# Designing a Minibinder Against a RelE/ParE Family Toxin

Asp21 is the odd one out on this target. It is an acid on a helical surface crowded with positive charge, with Arg17, Arg28, Lys30 and Arg33 all nearby. What should a binder place against a surface like that, and what belongs on the greasy patches beside it?

The target is a type II toxin-antitoxin system toxin of the RelE/ParE family, from Lachnospiraceae; the chain shown may be one domain of it. In nature, such toxins are held in check by a partner antitoxin.

Target sequence: MLNVDFYHKSNGECSVREYLDSLTPKLRTKMLRSIMLLEEFGTGLRMPYSGAIGDGIFELRSIVGNDITRVLYFFVEGNTAILTNGFTKKTQKTPAGKIKKANLYRTDYYMKNNSKE

The binder is a 66-residue minibinder that meets the target with its first and third helices.

Starting binder sequence: QKRDWERIFKRMKRLFRRYTGNDGEVLYFDEVFESVISEVSDDVSDDELMEKVFSKFRKFIKKLEQ

Computed backbone of the complex, before any changes:
Amino acid sequence: MLNVDFYHKSNGECSVREYLDSLTPKLRTKMLRSIMLLEEFGTGLRMPYSGAIGDGIFELRSIVGNDITRVLYFFVEGNTAILTNGFTKKTQKTPAGKIKKANLYRTDYYMKNNSKE
Amino acid sequence: QKRDWERIFKRMKRLFRRYTGNDGEVLYFDEVFESVISEVSDDVSDDELMEKVFSKFRKFIKKLEQ
Repeated sequence: MLNVDFYHKSNGECSVREYLDSLTPKLRTKMLRSIMLLEEFGTGLRMPYSGAIGDGIFELRSIVGNDITRVLYFFVEGNTAILTNGFTKKTQKTPAGKIKKANLYRTDYYMKNNSKE
Repeated sequence: QKRDWERIFKRMKRLFRRYTGNDGEVLYFDEVFESVISEVSDDVSDDELMEKVFSKFRKFIKKLEQ
């Protein structure tokens, strides 16, 4: 069982929460259930529900009709995945800007945790 | 097959705690969950249950922001 956590900015803002709040109830419900699947199966979660997109960034997927909701995440020590940001796109390709944002949040995550040594 | 309401409660509460990022707000989850399960049938789908609990929880915490 994997611990799943949401990345929060220093001011308390959470990109994943904002994304979930922007979704219709149906899309939001399906993504929430996908997050619970990630918690249950951890690194055993595979296509079509999850996939590596490079540089240690993974993509969690949920499909409802023509819409594919997606949340990016990375693994940290302590059997934990950190969800960074989300988006909805009808095509398979992950936009480079979304990957760049996930990497920025990962860098910030490690800077904050390293400063508490 | 009997549904494990206690397991469902714990998993949803853990997820909703991560969603809110605020331990004070998650205190409302217990009442919301009990309210929803008293209204639904025992064979409610997992999707419908999640939708009802999350929607009601979100409504409560949104009121606190006002």

Nobody has measured binding here: the structures and the effects alike are what a structure prediction model computes.

At the start, binder Arg11 and Arg14 on helix 1 face target Glu39 and Glu40, while Leu15 sits among Phe6, Leu32, Ile35 and Met36. On helix 3, binder Asp46, Asp47 and Glu65 pair with target bases, and Phe54 lies against Arg28 and Leu32. Each variant below is compared with the parent sequence, meaning the best design up to that point.

## p.Glu51Met + p.Ser55Glu

Please excuse the basic question, but what does p.Glu51Met + p.Ser55Glu do to predicted affinity for the target? The model expects it to raise it, and both mutations are carried forward.

Both positions are on helix 3. Glu51 rests against target Pro25 and Thr29; Met51 keeps both and adds Lys26. Ser55 only grazes Arg28, whereas Glu55 forms a salt bridge with it and also touches Pro25. A plausible reason is that an acid suits Arg28 better than a small neutral side chain does, though the two mutations arrive together and the credit can't be divided.

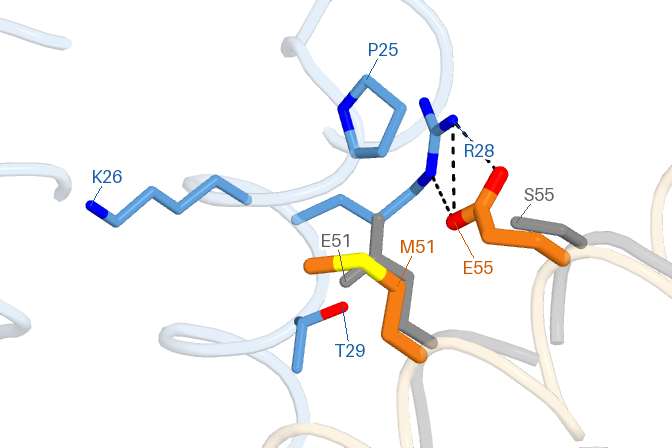
Close-up of p.Glu51Met + p.Ser55Glu with target Pro25, Lys26, Arg28 and Thr29; the old side chains are gray, the new ones orange and the target's residues blue. The close-ups each come from a single predicted structure, whose polar contacts are dashed; the description keeps to bonds found in a majority of the models.

## p.Gly21Thr + p.Asp47Thr

Should I expect p.Gly21Thr + p.Asp47Thr to leave predicted binding to the target intact, or change it? Change it, much for the worse, so the parent sequence stands.

Gly21, in a loop, has only a glancing contact with target His8. Asp47, on helix 3, does more: it lies along Lys30 and forms salt bridges with Lys30 and Arg33. Neither threonine holds a steady target contact, the binder shifts, and the backbone hydrogen bond from binder Thr20 to target Arg17 disappears. Threonine carries no charge, so the loss of attraction to the two bases probably contributes.

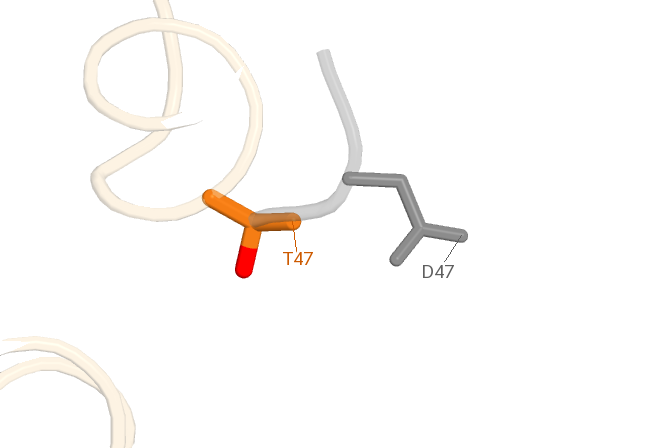
Close-up of p.Asp47Thr, with the old binder laid onto the new pose; no target residue is close enough to be drawn.

## p.Arg58Glu + p.Glu65Tyr

Is complex formation with the target favoured or disfavoured by p.Arg58Glu + p.Glu65Tyr? Strongly disfavoured, by the model's reckoning, and the parent sequence is kept.

In the parent, Arg58 forms a salt bridge with target Asp21 and lies against Arg28, despite the like charge there. Glu65, near the end of the same helix, pairs with Arg17. With both changed, the model can't place the binder reliably, so there are no new contacts to interpret. One likely factor is charge: Glu58 would repel Asp21 where Arg58 attracts it.

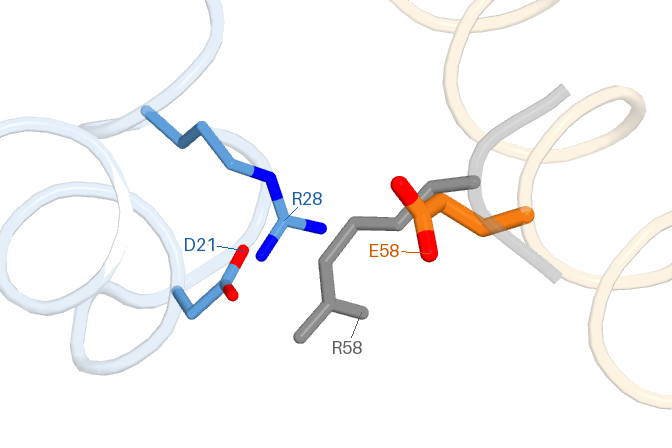
Close-up of p.Arg58Glu with target Asp21 and Arg28.

## p.Arg11Lys + p.Glu55Asn

If the p.Arg11Lys + p.Glu55Asn variant were made, would it lose grip on the target? Yes, its grip is predicted to loosen greatly, and neither mutation is kept.

Arg11, on helix 1, touches Met36, hydrogen-bonds to that residue's backbone, and forms salt bridges with Glu39 and Glu40. Lys11 keeps the Met36 contact and the Glu40 bridge but loses the rest. On helix 3, Asn55 still hydrogen-bonds to Arg28, without the salt bridge or the Pro25 contact that Glu55 has. Both swaps keep a polar side chain yet give up interactions, which may be why the pair fares badly.

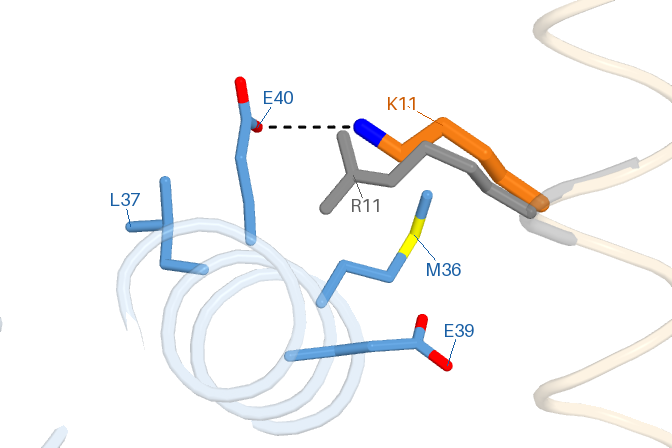
Close-up of p.Arg11Lys with target Met36, Leu37, Glu39 and Glu40.

## p.Phe54His + p.Glu55Phe

Claim: the p.Phe54His + p.Glu55Phe variant is a better predicted binder than the parent sequence. Agree or disagree? Disagree; it is expected to bind far worse, and the parent sequence remains.

These are neighbours on helix 3 with different jobs. Phe54 covers target Leu32 and Arg28, while Glu55 touches Pro25 and bridges to Arg28. The variant has no dependable predicted placement. The swap puts a more polar ring at 54 and removes the negative charge at 55, so a poorer match to both Leu32 and Arg28 is a reasonable guess.

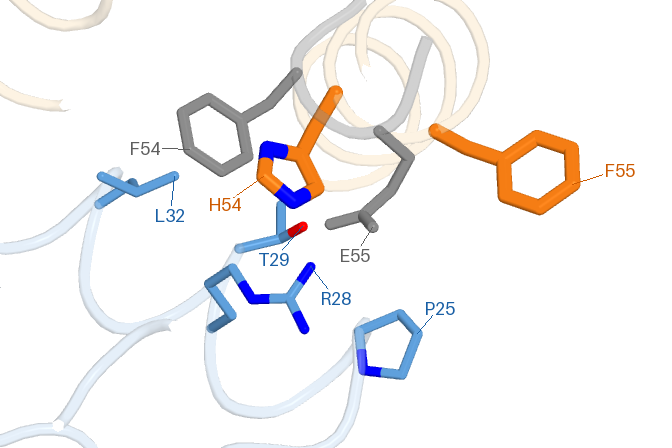
Close-up of p.Phe54His + p.Glu55Phe with target Pro25, Arg28, Thr29 and Leu32.

## p.Asp47Gly + p.Glu65Phe

How does the p.Asp47Gly + p.Glu65Phe variant bind the target compared with the parent sequence? Much more weakly, the model predicts, and it is set aside.

Both mutations remove an acid from helix 3. Asp47 bridges to target Lys30 and Arg33; Glu65 bridges to Arg17. Glycine has no side chain to offer, and phenylalanine has no charge. The model finds no trustworthy arrangement for the pair, and the loss of two attractions to a basic surface is the simplest inference.

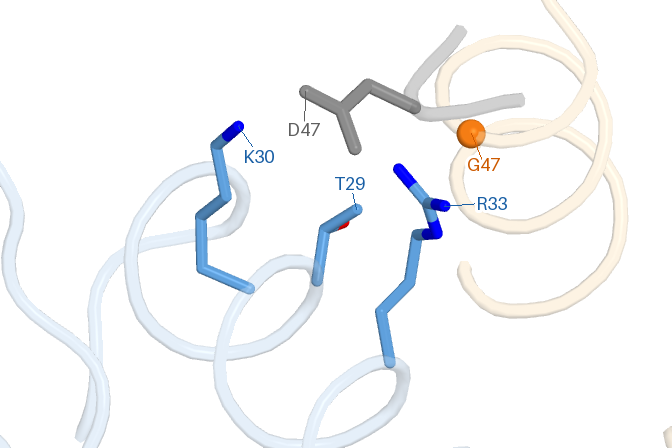
Close-up of p.Asp47Gly, with the variant laid onto the earlier design's pose, and target Thr29, Lys30 and Arg33.

## p.Arg18Ile + p.Met50Leu

What, to ask a simple thing, does p.Arg18Ile + p.Met50Leu do to predicted affinity for the target? It raises it, and both mutations join the parent sequence.

Arg18, on helix 1, touches target Asp5 and Phe6, bridges to Asp5, and hydrogen-bonds to the backbone of Val4. Ile18 keeps only the contacts with Asp5 and Phe6. On helix 3, Leu50 stays against Thr29, Leu32 and Arg33 but gives up Met36. The listed contacts shrink, so they don't explain the gain. Isoleucine may simply be a more comfortable neighbour for greasy Phe6.

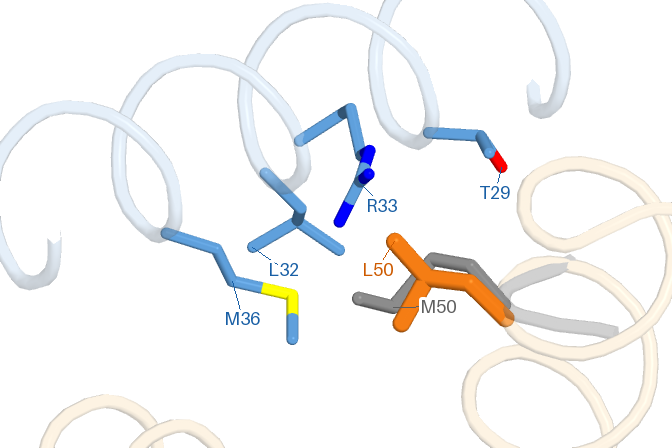
Close-up of p.Met50Leu with target Thr29, Leu32, Arg33 and Met36.

## p.Ile18Phe + p.Tyr19Gln

Does p.Ile18Phe + p.Tyr19Gln leave predicted binding to the target intact, or change it? It changes it, much for the worse, and the parent sequence holds.

Ile18 sits against target Asp5 and Phe6. Next to it, Tyr19 lies over Arg17 and Asp21 and hydrogen-bonds to Asp21. In the variant the binder adopts a different pose, and neither new side chain keeps a steady target contact. Phenylalanine is bulkier than isoleucine, and glutamine lacks tyrosine's ring; either change could upset the fit.

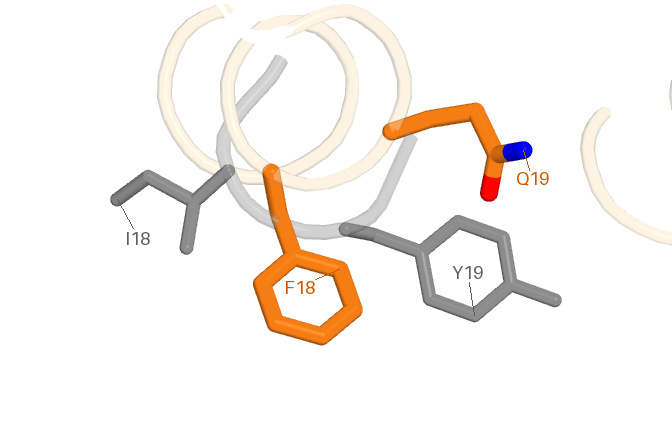
Close-up of p.Ile18Phe + p.Tyr19Gln, with the old binder laid onto the new pose; no target residue is close enough to be drawn.

## p.Tyr19Leu + p.Glu55Asp

Is predicted complex formation with the target favoured or disfavoured by p.Tyr19Leu + p.Glu55Asp? Strongly disfavoured, so nothing is carried forward.

Tyr19 offers both a ring, set against Arg17 and Asp21, and a hydrogen bond to Asp21. Leucine is greasy but can't form that hydrogen bond through its side chain. Asp55 keeps the charge that Glu55 directs at Arg28, on a shorter side chain. The model gives no reliable pose, so how far each mutation contributes is unknown; the lost polar group at 19 is one likely problem.

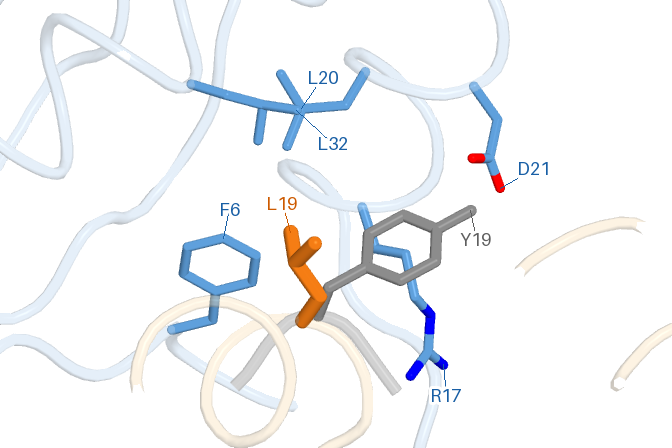
Close-up of p.Tyr19Leu with target Phe6, Arg17, Leu20, Asp21 and Leu32.

## p.Leu15Ser + p.Asp47Trp

Would the p.Leu15Ser + p.Asp47Trp variant, if made, lose grip on the target? Yes, its grip is predicted to loosen greatly, and the parent sequence stays.

Leu15 is helix 1's greasy contact with target Leu32, Ile35 and Met36. Asp47 now bridges to Lys30 alone. In the variant the binder settles in a different pose, and neither Ser15 nor Trp47 has a lasting target contact. Serine is small and polar, a poor replacement beside three hydrophobic residues, while tryptophan brings bulk but no negative charge for Lys30.

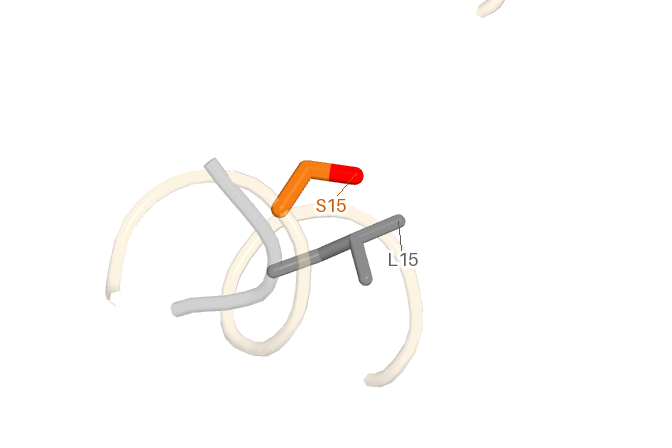
Close-up of p.Leu15Ser, with the old binder laid onto the new pose; no target residue is close enough to be drawn.

## p.Glu55Asn + p.Glu65Asn

The p.Glu55Asn + p.Glu65Asn variant is a better predicted binder than the parent sequence: agree or disagree? Disagree; it is expected to bind worse, and both glutamates stay.

Asn55 keeps a hydrogen bond to target Arg28 but loses the salt bridge and the Pro25 contact. Asn65 loses its hold on Arg17 altogether. Binder Lys62 also gives up its salt bridge with Asp21, though it escapes the like charge of Arg17. Asparagine is polar but neutral, so weaker attraction to the target's arginines is a fair inference.

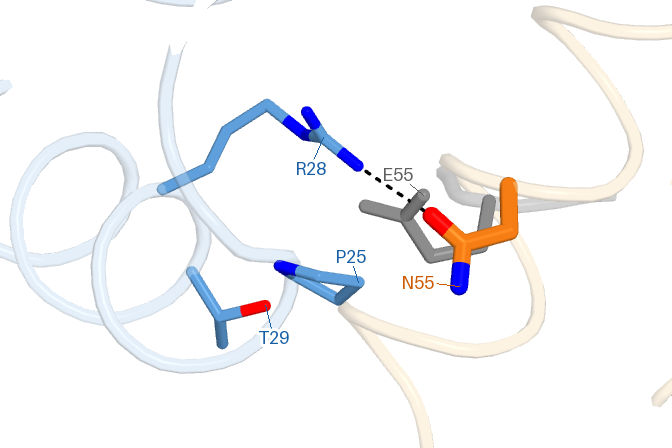
Close-up of p.Glu55Asn with target Pro25, Arg28 and Thr29.

## p.Arg7Tyr + p.Arg58Ser

Compared with the parent sequence, how does the p.Arg7Tyr + p.Arg58Ser variant bind the target? About equally well, by prediction, and the parent sequence is left unchanged.

Arg7 bridges to target Glu40, while Tyr7 only skims Met1 and Glu40. Arg58 bridges to Asp21 and lies on Arg28; Ser58 has no steady contact. Elsewhere, binder Arg11 gains Met1 and a bridge to Glu39, and Asp47 gains Thr29, while Glu55 loses Pro25. These gains may offset the losses. Removing Arg58 also removes a like charge from beside Arg28.

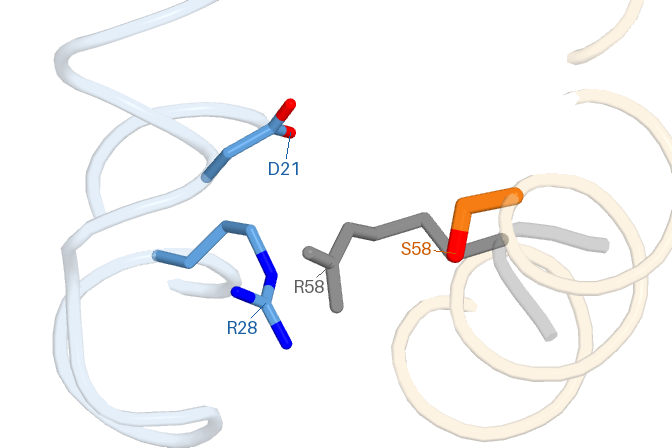
Close-up of p.Arg58Ser with target Asp21 and Arg28.

## p.Leu15Ile + p.Ile61Asp

And what does p.Leu15Ile + p.Ile61Asp do to predicted affinity for the target? It reduces it, and neither mutation is kept.

Ile15 still meets target Ile35 and Met36 but loses Leu32. Ile61, on helix 3, only brushes Arg17, and Asp61 has no steady contact. Binder Arg11 loses its hydrogen bond to the backbone of Met36, and Lys62 loses its bridge to Asp21. Leucine and isoleucine are equally greasy, so the difference at 15 is probably one of shape, though Asp61 may account for part of the drop.

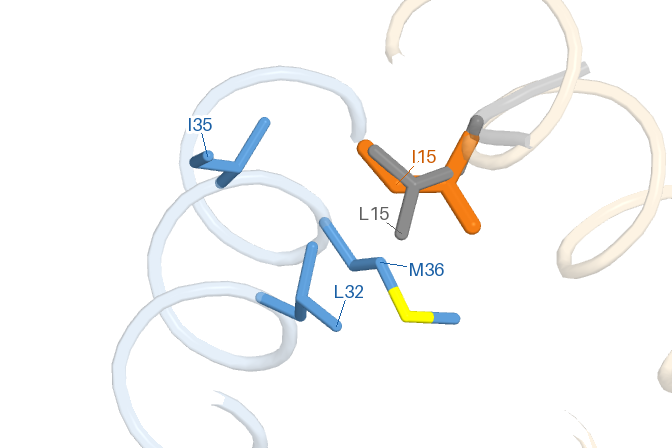
Close-up of p.Leu15Ile with target Leu32, Ile35 and Met36.

## p.Arg14Lys + p.Glu55Met

Will p.Arg14Lys + p.Glu55Met leave predicted binding to the target intact, or change it? Change it, much for the worse; the parent sequence continues.

Lys14 does what Arg14 does on helix 1, touching target Glu39 and bridging to it. Met55 keeps Pro25 but can't bridge to Arg28. Arg11 gains a bridge to Glu39, while Arg58 loses its contact with Arg28 and Lys62 its bridge to Asp21. The missing charge at 55 is the clearest local loss, but it may not account for so large a drop.

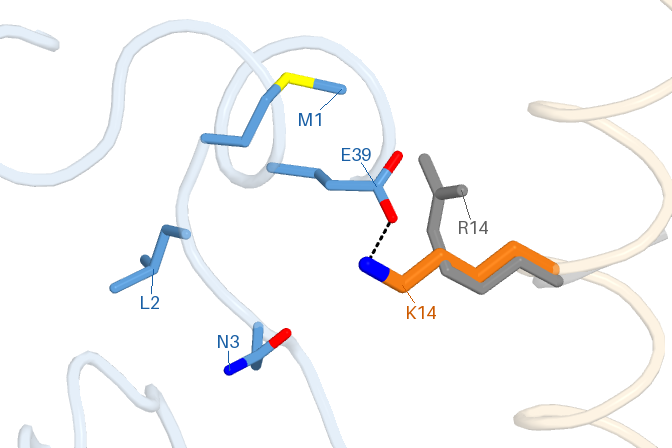
Close-up of p.Arg14Lys, from the variant with p.Glu55Met, and target Met1, Leu2, Asn3 and Glu39.

## p.Arg14Lys + p.Asp46Trp

Does p.Arg14Lys + p.Asp46Trp favour or disfavour predicted complex formation with the target? It strongly disfavours it, and neither mutation is adopted.

Lys14 again keeps the contact and salt bridge with target Glu39. Asp46, early in helix 3, bridges to Arg33; Trp46 lies against Arg33 and Met36 instead. The binder shifts, and Arg7 loses Glu40, Glu55 loses Pro25 and Arg58 loses its contact with Arg28. Tryptophan gains surface but gives up the charge that suits Arg33, and its bulk may help push the helix out of place.

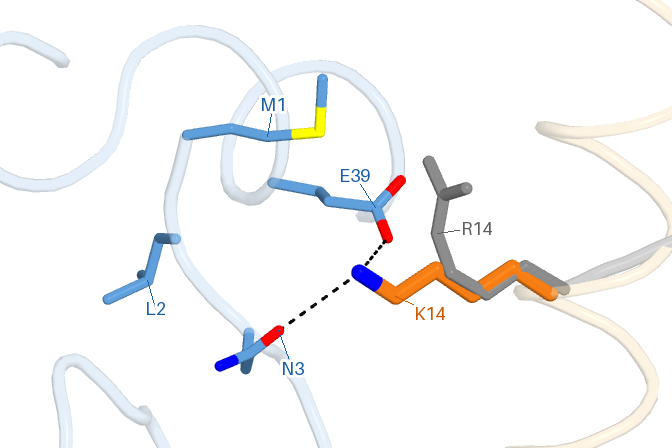
Close-up of p.Arg14Lys, from the variant with p.Asp46Trp, and target Met1, Leu2, Asn3 and Glu39.

## p.Arg14Leu + p.Leu50Ile

Suppose the p.Arg14Leu + p.Leu50Ile variant were made: would it lose grip on the target? Yes, its grip is predicted to loosen greatly, and the parent sequence survives.

Leu14 still touches target Glu39 but can't form a salt bridge with it. Ile50 keeps Thr29 and Arg33, and trades Leu32 for Met36. Placing a greasy side chain beside an acid is a likely cost. The change at 50 looks modest by its contacts, but nothing here separates the two effects.

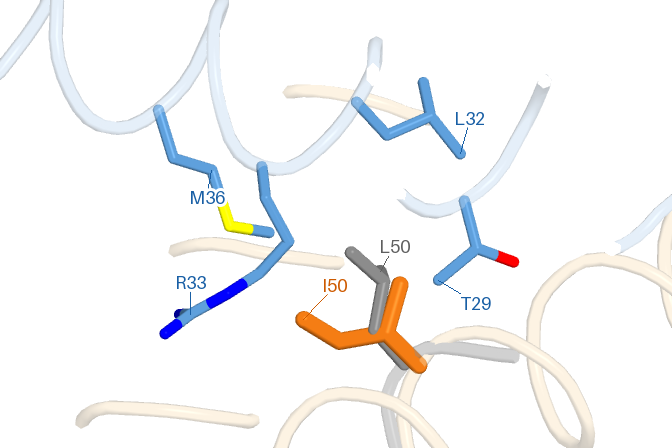
Close-up of p.Leu50Ile with target Thr29, Leu32, Arg33 and Met36.

## p.Phe54Val + p.Glu65Tyr

Agree or disagree: the p.Phe54Val + p.Glu65Tyr variant is a better predicted binder than the parent sequence? Disagree; it is expected to bind far worse, and it goes no further.

Phe54 spreads over target Arg28 and Leu32, and Glu65 bridges to Arg17. The model is unsure where this variant sits, so its contacts can't be read. Valine is much smaller than phenylalanine and has no ring, so it probably covers less of the surface, while Tyr65 has no negative charge for Arg17.

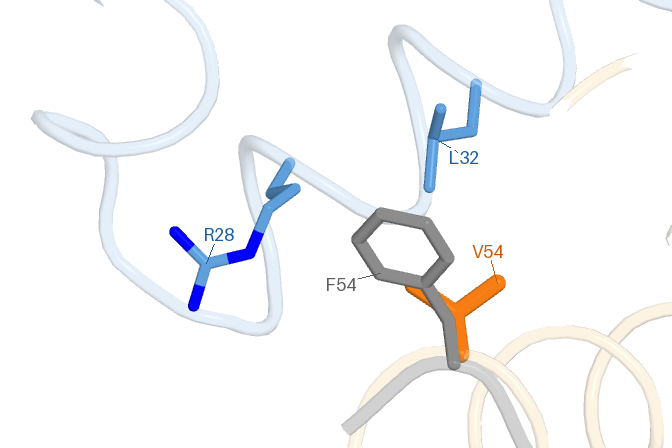
Close-up of p.Phe54Val, with the variant laid onto the earlier design's pose, and target Arg28 and Leu32.

## p.Met12Leu + p.Glu55Asp

Set beside the parent sequence, how does the p.Met12Leu + p.Glu55Asp variant bind the target? Far more weakly, according to the model, and the parent sequence is retained.

Met12, on helix 1, has no steady contact with the target to lose. Glu55 has its salt bridge with Arg28 and its contact with Pro25. Aspartate keeps the charge but is shorter, so it may not serve both. That seems a small change for so large a predicted effect, and with no dependable pose, the contacts leave the result largely unexplained.

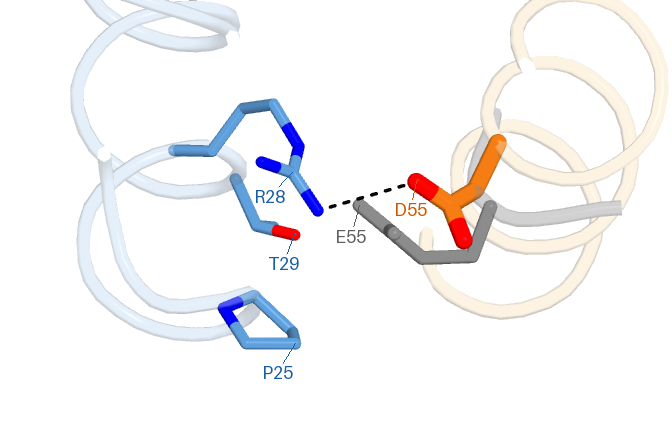
Close-up of p.Glu55Asp with target Pro25, Arg28 and Thr29.

## p.Ile18Phe + p.Tyr19Phe

What, then, does p.Ile18Phe + p.Tyr19Phe do to predicted affinity for the target? It reduces it greatly, and the parent sequence stays as it is.

Phe19 keeps tyrosine's ring but lacks the hydroxyl, so it can't make the hydrogen bond to target Asp21 that Tyr19 makes. Phe18 replaces the smaller Ile18 beside Asp5 and Phe6. The model reaches no firm placement. The lost hydroxyl and the added bulk are both reasonable suspects, and this variant can't tell them apart.

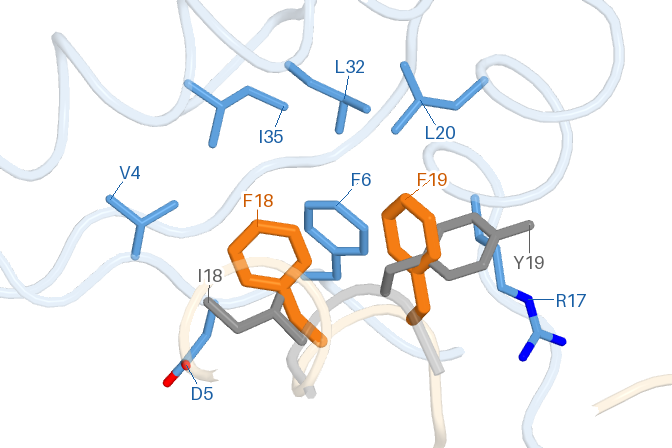
Close-up of p.Ile18Phe + p.Tyr19Phe with target Val4, Asp5, Phe6, Arg17, Leu20, Leu32 and Ile35.

## The best design, and what this target wants

The overall best is the starting design carrying p.Glu51Met + p.Ser55Glu + p.Arg18Ile + p.Met50Leu. It is predicted to bind far better than the start, with a confidently modelled interface.

Final binder sequence: QKRDWERIFKRMKRLFRIYTGNDGEVLYFDEVFESVISEVSDDVSDDELLMKVFEKFRKFIKKLEQ

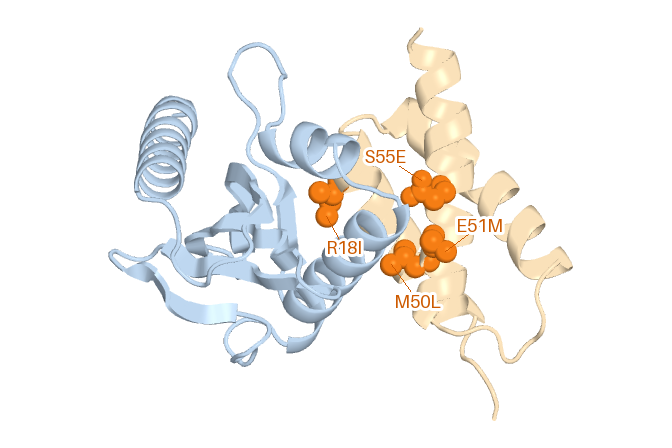
The whole final complex, with the target in pale blue, the binder in pale orange, and the side chains that differ from the start as orange spheres.

Every variant changes two positions at once, so what follows is what the predictions favor, not proof for any single residue.

Against the target's bases, they favor acids on helix 3: Asp46 for Arg33, Asp47 for Lys30, Glu55 for Arg28 and Glu65 for Arg17. Every replacement tried at these positions in the parent sequence comes with a predicted loss. At 55 even aspartate does, so length may matter as well as charge.

Against the target's acids, they favor bases on helix 1: Arg11 for Glu40 and Arg14 for Glu39. Lysine at 14 keeps its contacts but appears only in losing pairs, so its own effect is unresolved. Arg7 and Arg58 look more replaceable, since changing both together costs nothing in the prediction. Asp21 is best matched by Tyr19, which offers both a ring and a hydrogen bond; glutamine, leucine and phenylalanine all appear in much weaker variants.

For the greasy patches, they favor Leu15 against Leu32, Ile35 and Met36, Ile18 beside Phe6, Leu50 and Phe54 over Leu32, and Met51 near Pro25 and Thr29. Shape seems to count here: isoleucine at 15 or 50, and phenylalanine at 18, appear only in weaker variants.

What to avoid, then, is neutralizing the helix 3 acids, putting an acid at 58 facing Asp21, or shrinking or polarizing the side chains at 15 and 54.